The target is a Nocardia protein containing a GreA/GreB transcription elongation factor N-terminal domain. Its site is a mostly helical surface, rich in glutamate, with leucines and valines exposed between the charges.

Target sequence: MTRTGAELARLREERAELERTRTELARSIERVARVGSPAQGEEYVAAREEKALVQTRLDEIDAILDEG

Starting minibinder, 86 residues: MSKRERLERAIERLRRRIARGEAEAAGAGRPRLLIQPIPEALELIVELAPEDLSPEERRLYEEAARLLRRARRQFREQFEALRRAN

Co-folded model of the target and the binder:
């Protein structure tokens, strides 16, 4: 492993930001689902895909931090 | 806040987010995921019904929607760059 303490600190900061973003996305997705407009269906699908990508990155960071 | 003001604010924030993403892509550092203020813009675009907007408000709505899609494309490109770097 070649990661420094500074690199780990940046990853922890990124994780914290992504956790907040995941929470905001989840709330937005929930509100959009309640509106139920077919015209906004593409935006709903896109938001769910983005939340999944954020979760994937969070899992990657957690794996790195568990090694350290 | 009026519909116009909300749309103008969303546009300004999306433009700043897109500019940050362009700067990240040009930098030598490790790629980052940038998602703010995508959730706020999503809520606004879904909340407003374009058929109920004035011509000026609709123009702003369409601009916000275009910027949201651009920010989302940029987000996916950032994710792909991260995967290549790892």
């Amino acid at each position: 492993m070649t990661r420094t303490g500074a690199e780990l600190a940046r990853l922890r900061e990124e994780r914290a930001e992504l956790e907040r973003t995941r929470t905001e996305l989840a709330r937005s997705i929930e509100r959009v689902a309640r509106v139920g407009s077919p015209a906004q269906g593409e935006e709903y699908v896109a938001a769910r895909e983005e939340k999944a990508l954020v979760q994937t990155r969070l899992d990657e960071i957690d794996a790195i931090l568990d090694e350290g | 806040m009026s519909k116009r003001e909300r749309l103008e604010r969303a546009i300004e924030r999306l433009r700043r987010r897109i500019a940050r993403g362009e700067a990240e892509a040009a930098g030598a550092g490790r790629p980052r995921l940038l998602i703010q203020p995508i959730p706020e813009a999503l809520e606004l675009i879904v909340e407003l019904a374009p058929e109920d907007l004035s011509p000026e408000e609709r123009r702003l709505y369409e601009e916000a929607a275009r910027l949201l899609r651009r920010a989302r494309r940029q987000f996916r490109e950032q994710f792909e760059a991260l995967r290549r770097a790892n």

All structures and binding outcomes described here came from a prediction model, and none was measured.

The starting binder used its second and third helices. From helix 2, I35, P39, L42 and V46 followed the target from T21 to the region around V32 and Q40. From helix 3, R69 and R72 paired with target glutamates, while F75 and F79 leaned against target L53. In the loop before helix 2, binder R30 sat close to the like charges of target R3 and R57. Each mutant was made from the best design so far, called the reference, and compared with it.

## Mutant 1

L33->A/L68->V was predicted to impair binding and was discarded. Binder L33, in the loop, had rested against target R57, while L68 in helix 3 only grazed target E43. The mutant could not be placed reliably. Shortening L33 may have removed useful surface, but neither edit was tested alone.

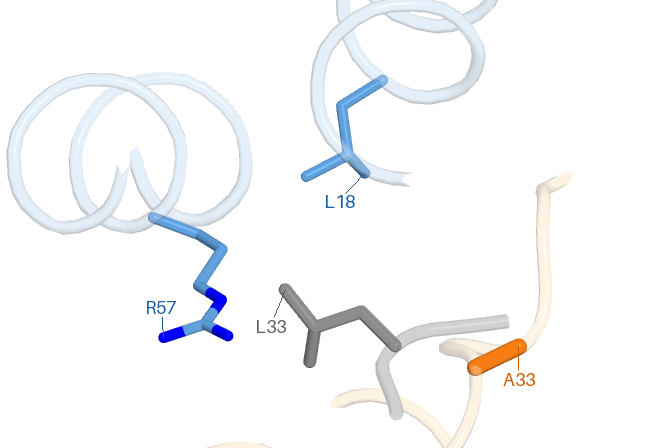
L33->A near target L18 and R57, with the mutant overlaid on the earlier pose, the old side chain gray, the new one orange and target residues blue. These views use one predicted model apiece and draw its polar contacts as dashes; a bond that most other predictions lack is treated as absent in the text.

## Mutant 2

I38->F left predicted affinity about the same and was not kept. This helix 2 isoleucine had just reached target E50, and the phenylalanine found no consistent partner, suggesting a peripheral position. Binder Q36 gained a contact with target T21, without evident benefit.

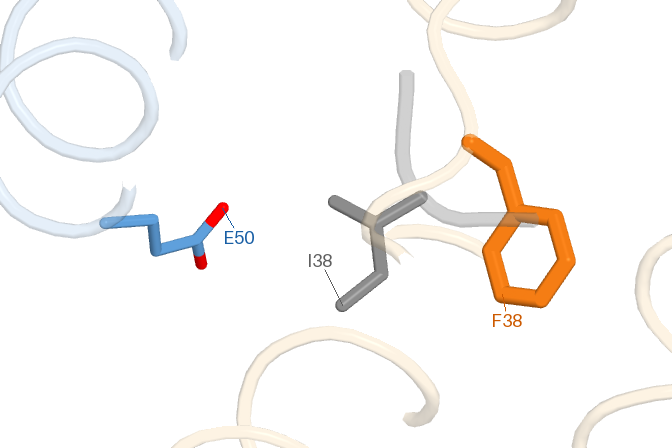
I38->F beside target E50.

## Mutant 3

With I35->V, expected binding was essentially unchanged, and the reference stayed. Valine, a methylene shorter, met target T21 and L25 from helix 2 as isoleucine had. Either branched side chain apparently sufficed in this background.

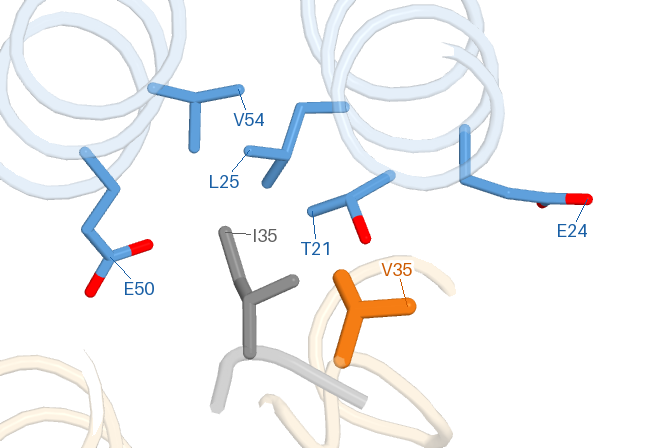
I35->V among target T21, E24, L25, E50 and V54.

## Mutant 4

G29->V/P39->V greatly increased predicted affinity and became the reference. Loop position 29 had no stable target contact before or after. In helix 2, P39 had lain against target E24 and L25, with a backbone hydrogen bond to S28; V39 nestled against L25 and S28. Binder L33 also gained contacts with target E17 and T21, including a backbone hydrogen bond to E17.

Replacing proline restores a backbone amide hydrogen and may have let the helix and preceding loop settle better, though the credit could not be divided between the edits.

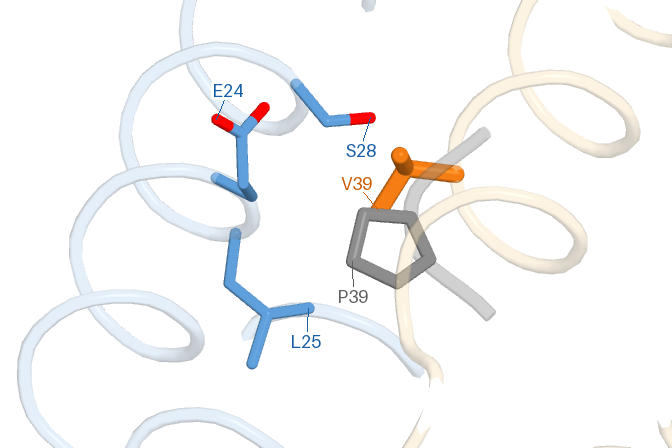
P39->V with target E24, L25 and S28.

## Mutant 5

Q36->K/R83->Y was much less likely to bind, by the model, and was dropped. In the reference, Q36 of helix 2 hydrogen-bonded to target E24, and R83 of helix 3 formed a salt bridge with target E60. No dependable complex emerged for the mutant, and disturbing either polar pair could have been responsible.

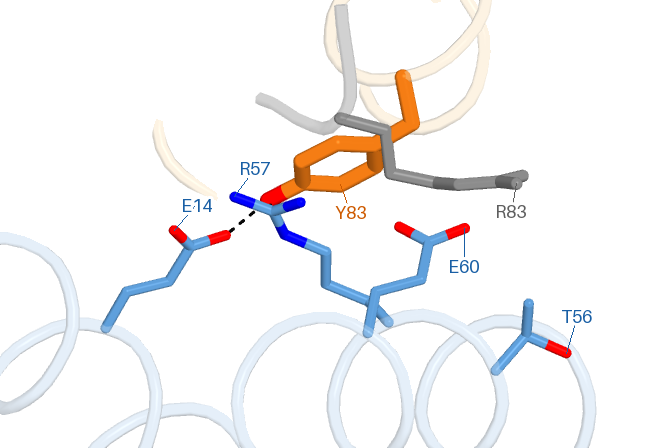
R83->Y with target E14, T56, R57 and E60.

## Mutant 6

I35->V, now alongside V29 and V39, was predicted to impair binding severely, so isoleucine stayed. Both side chains touched target T21, E24 and L25, leaving no local explanation. Elsewhere, binder L33 lost its packing against target E17 and T21, and V46 left target E43, while helix 3 gained contacts. The binder may have shifted as a whole.

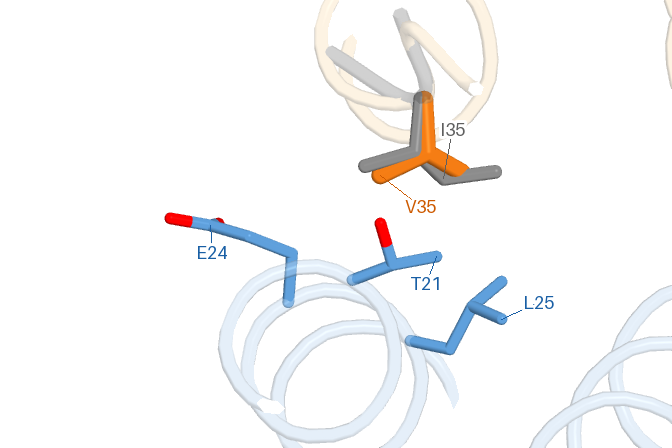
I35->V against target T21, E24 and L25.

## Mutant 7

Predicted affinity fell sharply with R76->Y, which was rejected. The helix 3 arginine had formed a salt bridge with target E49 and lain along L53. Tyrosine kept L53, reached E50 and hydrogen-bonded to the backbone of target A46, but offered no charge. That loss, along with binder L33 leaving target L18 and T21, plausibly outweighed the gains.

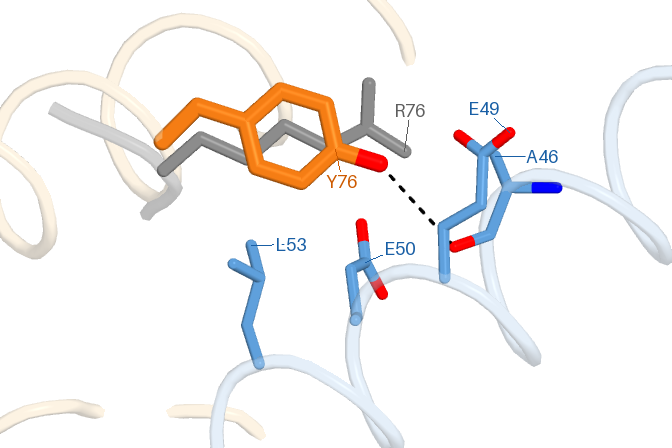
R76->Y with target A46, E49, E50 and L53.

## Mutant 8

F75->A/R83->D was expected to be a far weaker binder and was set aside. In helix 3, F75 had spanned target T21, E50 and V54, and R83 had paired with target E60. The mutant's placement was uncertain. Removing the ring and putting an acid opposite a glutamate were both plausible causes, but they were not separated.

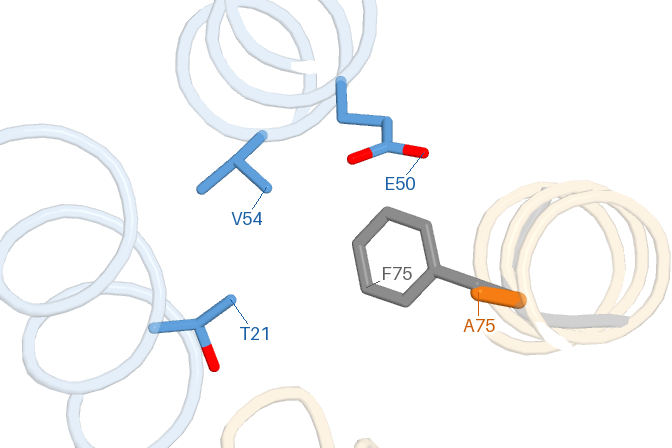
F75->A near target T21, E50 and V54, with the mutant superimposed on the earlier pose.

## Mutant 9

R32->A caused a large decrease in predicted affinity and was not retained. This loop residue only brushed target E17, as either arginine or alanine, although neighbouring L33 lost target T21. The contacts hardly explained so large an effect; removing positive charge near an acidic surface may have contributed.

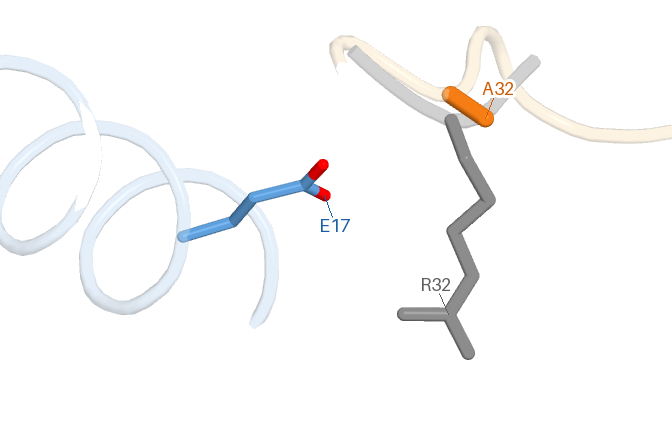
R32->A beside target E17.

## Mutant 10

A10->M/P31->M was predicted to weaken binding greatly, and the reference stood. Position 10 in helix 1 remained out of the interface. In the loop, M31 reached target L18, which proline had not, and binder A28 and R32 also gained contacts. However, binder L33 lost target L18 and E17, including its backbone hydrogen bond. M31 may have displaced L33, though an effect of M10 could not be excluded.

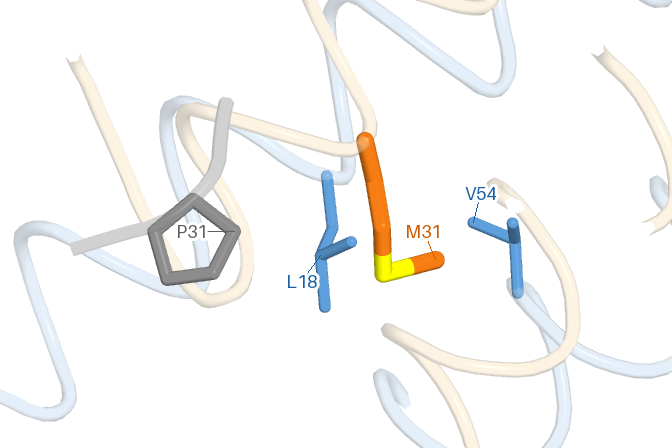
P31->M near target L18 and V54, with the old binder superimposed on the new pose.

## Mutant 11

R83->W made binding far less likely, by the model, and was discarded. The arginine had formed a salt bridge with target E60, whereas the tryptophan mutant gave no trustworthy arrangement. This single edit isolated position 83 and suggested that a bulky neutral ring could not replace the charge pair.

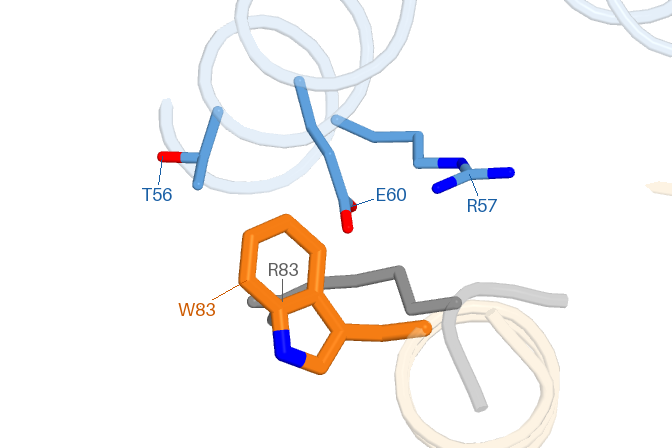
R83->W with target T56, R57 and E60.

## Mutant 12

L42->R was predicted to improve binding and became the reference. From helix 2, leucine had contacted only target V32. Arginine kept that contact, extended along target E43 and A47, hydrogen-bonded to the E43 backbone and formed salt bridges with E43 and E50. Its aliphatic stem apparently did the leucine's job while its charged tip reached the acids.

Binder V46 also gained a backbone hydrogen bond to target S37, and R72 a salt bridge to target E42, although L33 and R72 gave up some packing.

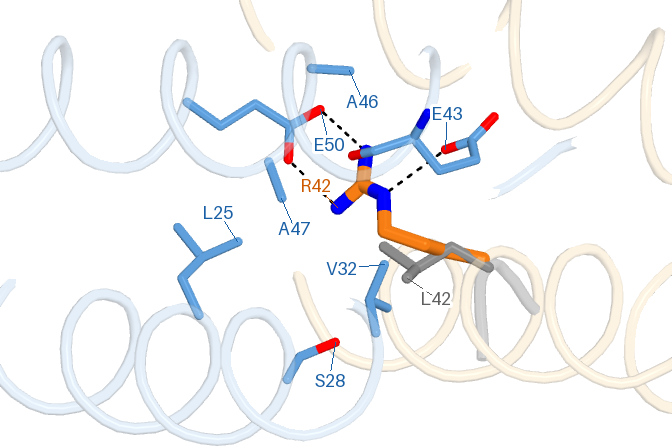
L42->R among target V32, E43, A47 and E50.

## Mutant 13

In the R42 background, I35->V had little effect on predicted affinity and was not adopted. Contacts with target T21, E24 and L25 persisted. The same edit had now been neutral, very costly and neutral again, so its effect seemed to depend on the surrounding design.

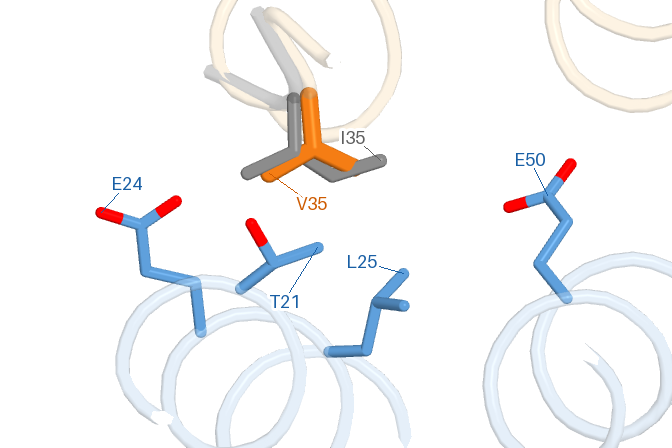
I35->V with target T21, E24, L25 and E50.

## Mutant 14

F79->Y was expected to bind about as well as the reference, which stayed. The helix 3 phenylalanine had touched target L18, L53, V54 and R57. Tyrosine retained only L53 and R57, and binder L33 lost its hydrogen bond to target E17, while L68 gained target E43. The full set of ring contacts appeared dispensable.

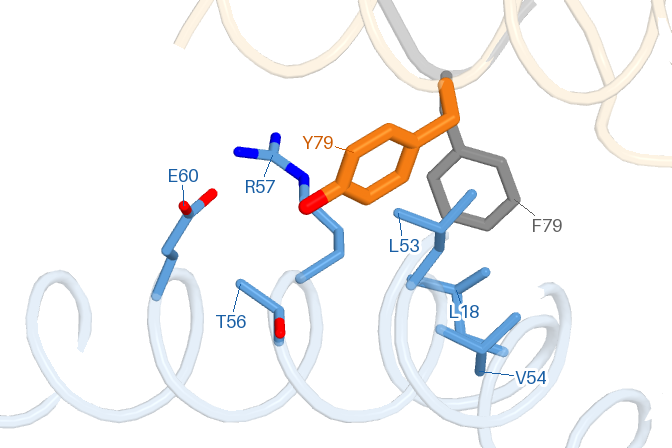
F79->Y among target L18, L53, V54 and R57.

## Mutant 15

R42->Y/R83->N decreased predicted affinity steeply and was rejected. Y42 lay against target V32, E43, Y44 and A47 but lacked the salt bridges to E43 and E50, and N83 scarcely reached target E60. Binder R30 also lost its pairing with target E14, though R72 gained one with target E50. Lost charge was the likely cause, with each edit's share unknown.

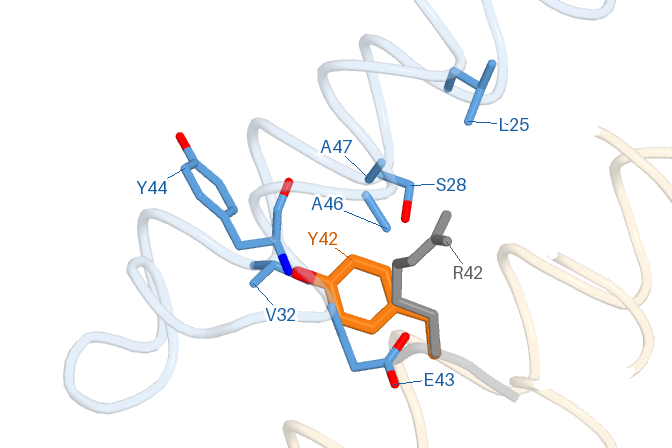
R42->Y among target V32, E43, Y44 and A47.

## Mutant 16

I35->Y/N86->R was expected to be a weaker binder and was dropped. Y35 kept target T21 and L25 but exchanged E24 for a hydrogen bond to E50. At the binder's C terminus, a hydrogen bond to target R57 gave way to a salt bridge with E60. Meanwhile, binder Q36 and R42 lost hydrogen bonds to target E24 and E43, respectively, so the new interactions may have cost more than they returned.

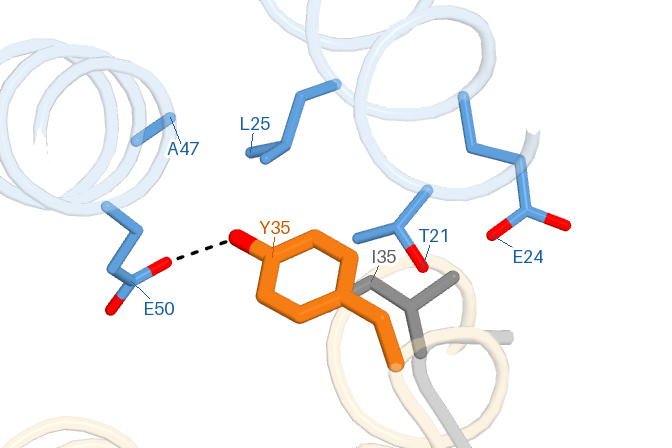
I35->Y with target T21, E24, L25, A47 and E50.

## Mutant 17

F79->I increased predicted affinity and was carried forward. Where the ring had contacted target L18, L53, V54 and R57, isoleucine merely skimmed L53 and V54, so local packing did not explain the gain. In the loop, binder R30 traded target E14 for salt bridges with E13 and E17, and R32 gained one with E13. The smaller side chain may have allowed this repositioning.

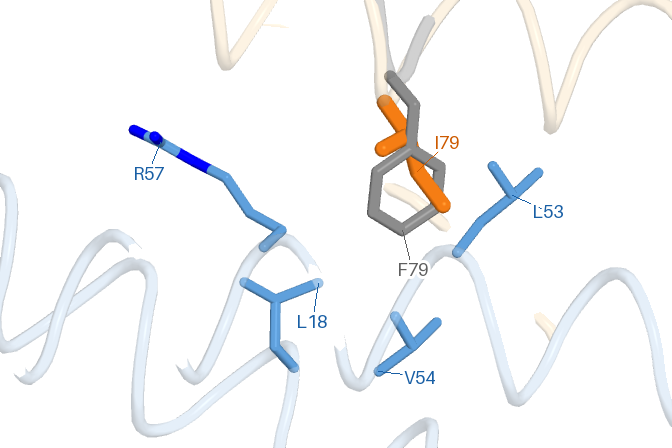
F79->I with target L18, L53, V54 and R57.

## Mutant 18

R32->W was predicted to impair binding and was not kept. The loop arginine had bridged target E13 and E17, whereas tryptophan made no lasting contact, and binder L33 lost its backbone hydrogen bond to E17. As with alanine, the result suggested that positive charge mattered here.

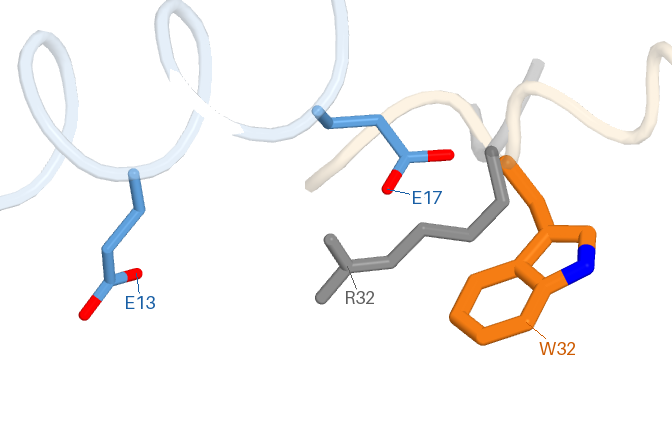
R32->W beside target E13 and E17.

## The final design and its target

The best design was mutant 17, carrying G29->V/P39->V/L42->R/F79->I. It was predicted to bind far better than the start, with a confidently modelled interface.

Final sequence: MSKRERLERAIERLRRRIARGEAEAAGAVRPRLLIQPIVEARELIVELAPEDLSPEERRLYEEAARLLRRARRQFREQIEALRRAN

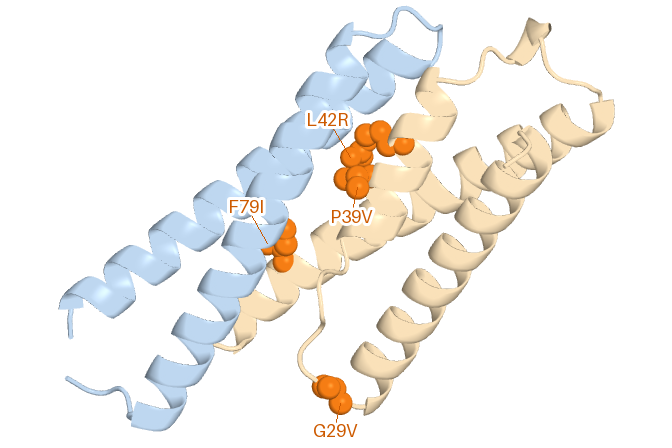
The final complex, with the target pale blue, the binder pale orange and side chains that differ from the start as orange spheres.

The predictions favored arginines facing the target's glutamates: binder R32 at E13 and E17, R42 at E43 and E50, and R83 at E60. Arginine was also preferred over tyrosine at binder position 76, although its salt bridge was absent from the final model. Binder R30 and R72 made further salt bridges but were never edited.

Between these charges, the favored design placed I35, V39 and V46 along the target from T21 to Q40, and F75 across target T21, E50 and V54, with L33 holding the loop against target E17 and L18. Support for these hydrophobic side chains came mainly from contacts and combined edits. Isoleucine was the most dependable choice at binder position 35 and outperformed the aromatic rings at 79.

The changes to avoid, by the model, were replacing R32, R76 or R83 with neutral residues and, less certainly, removing the charge at 42, trimming L33 or F75, or disturbing the loop. Added aromatic bulk never improved predicted binding, even when it made new contacts.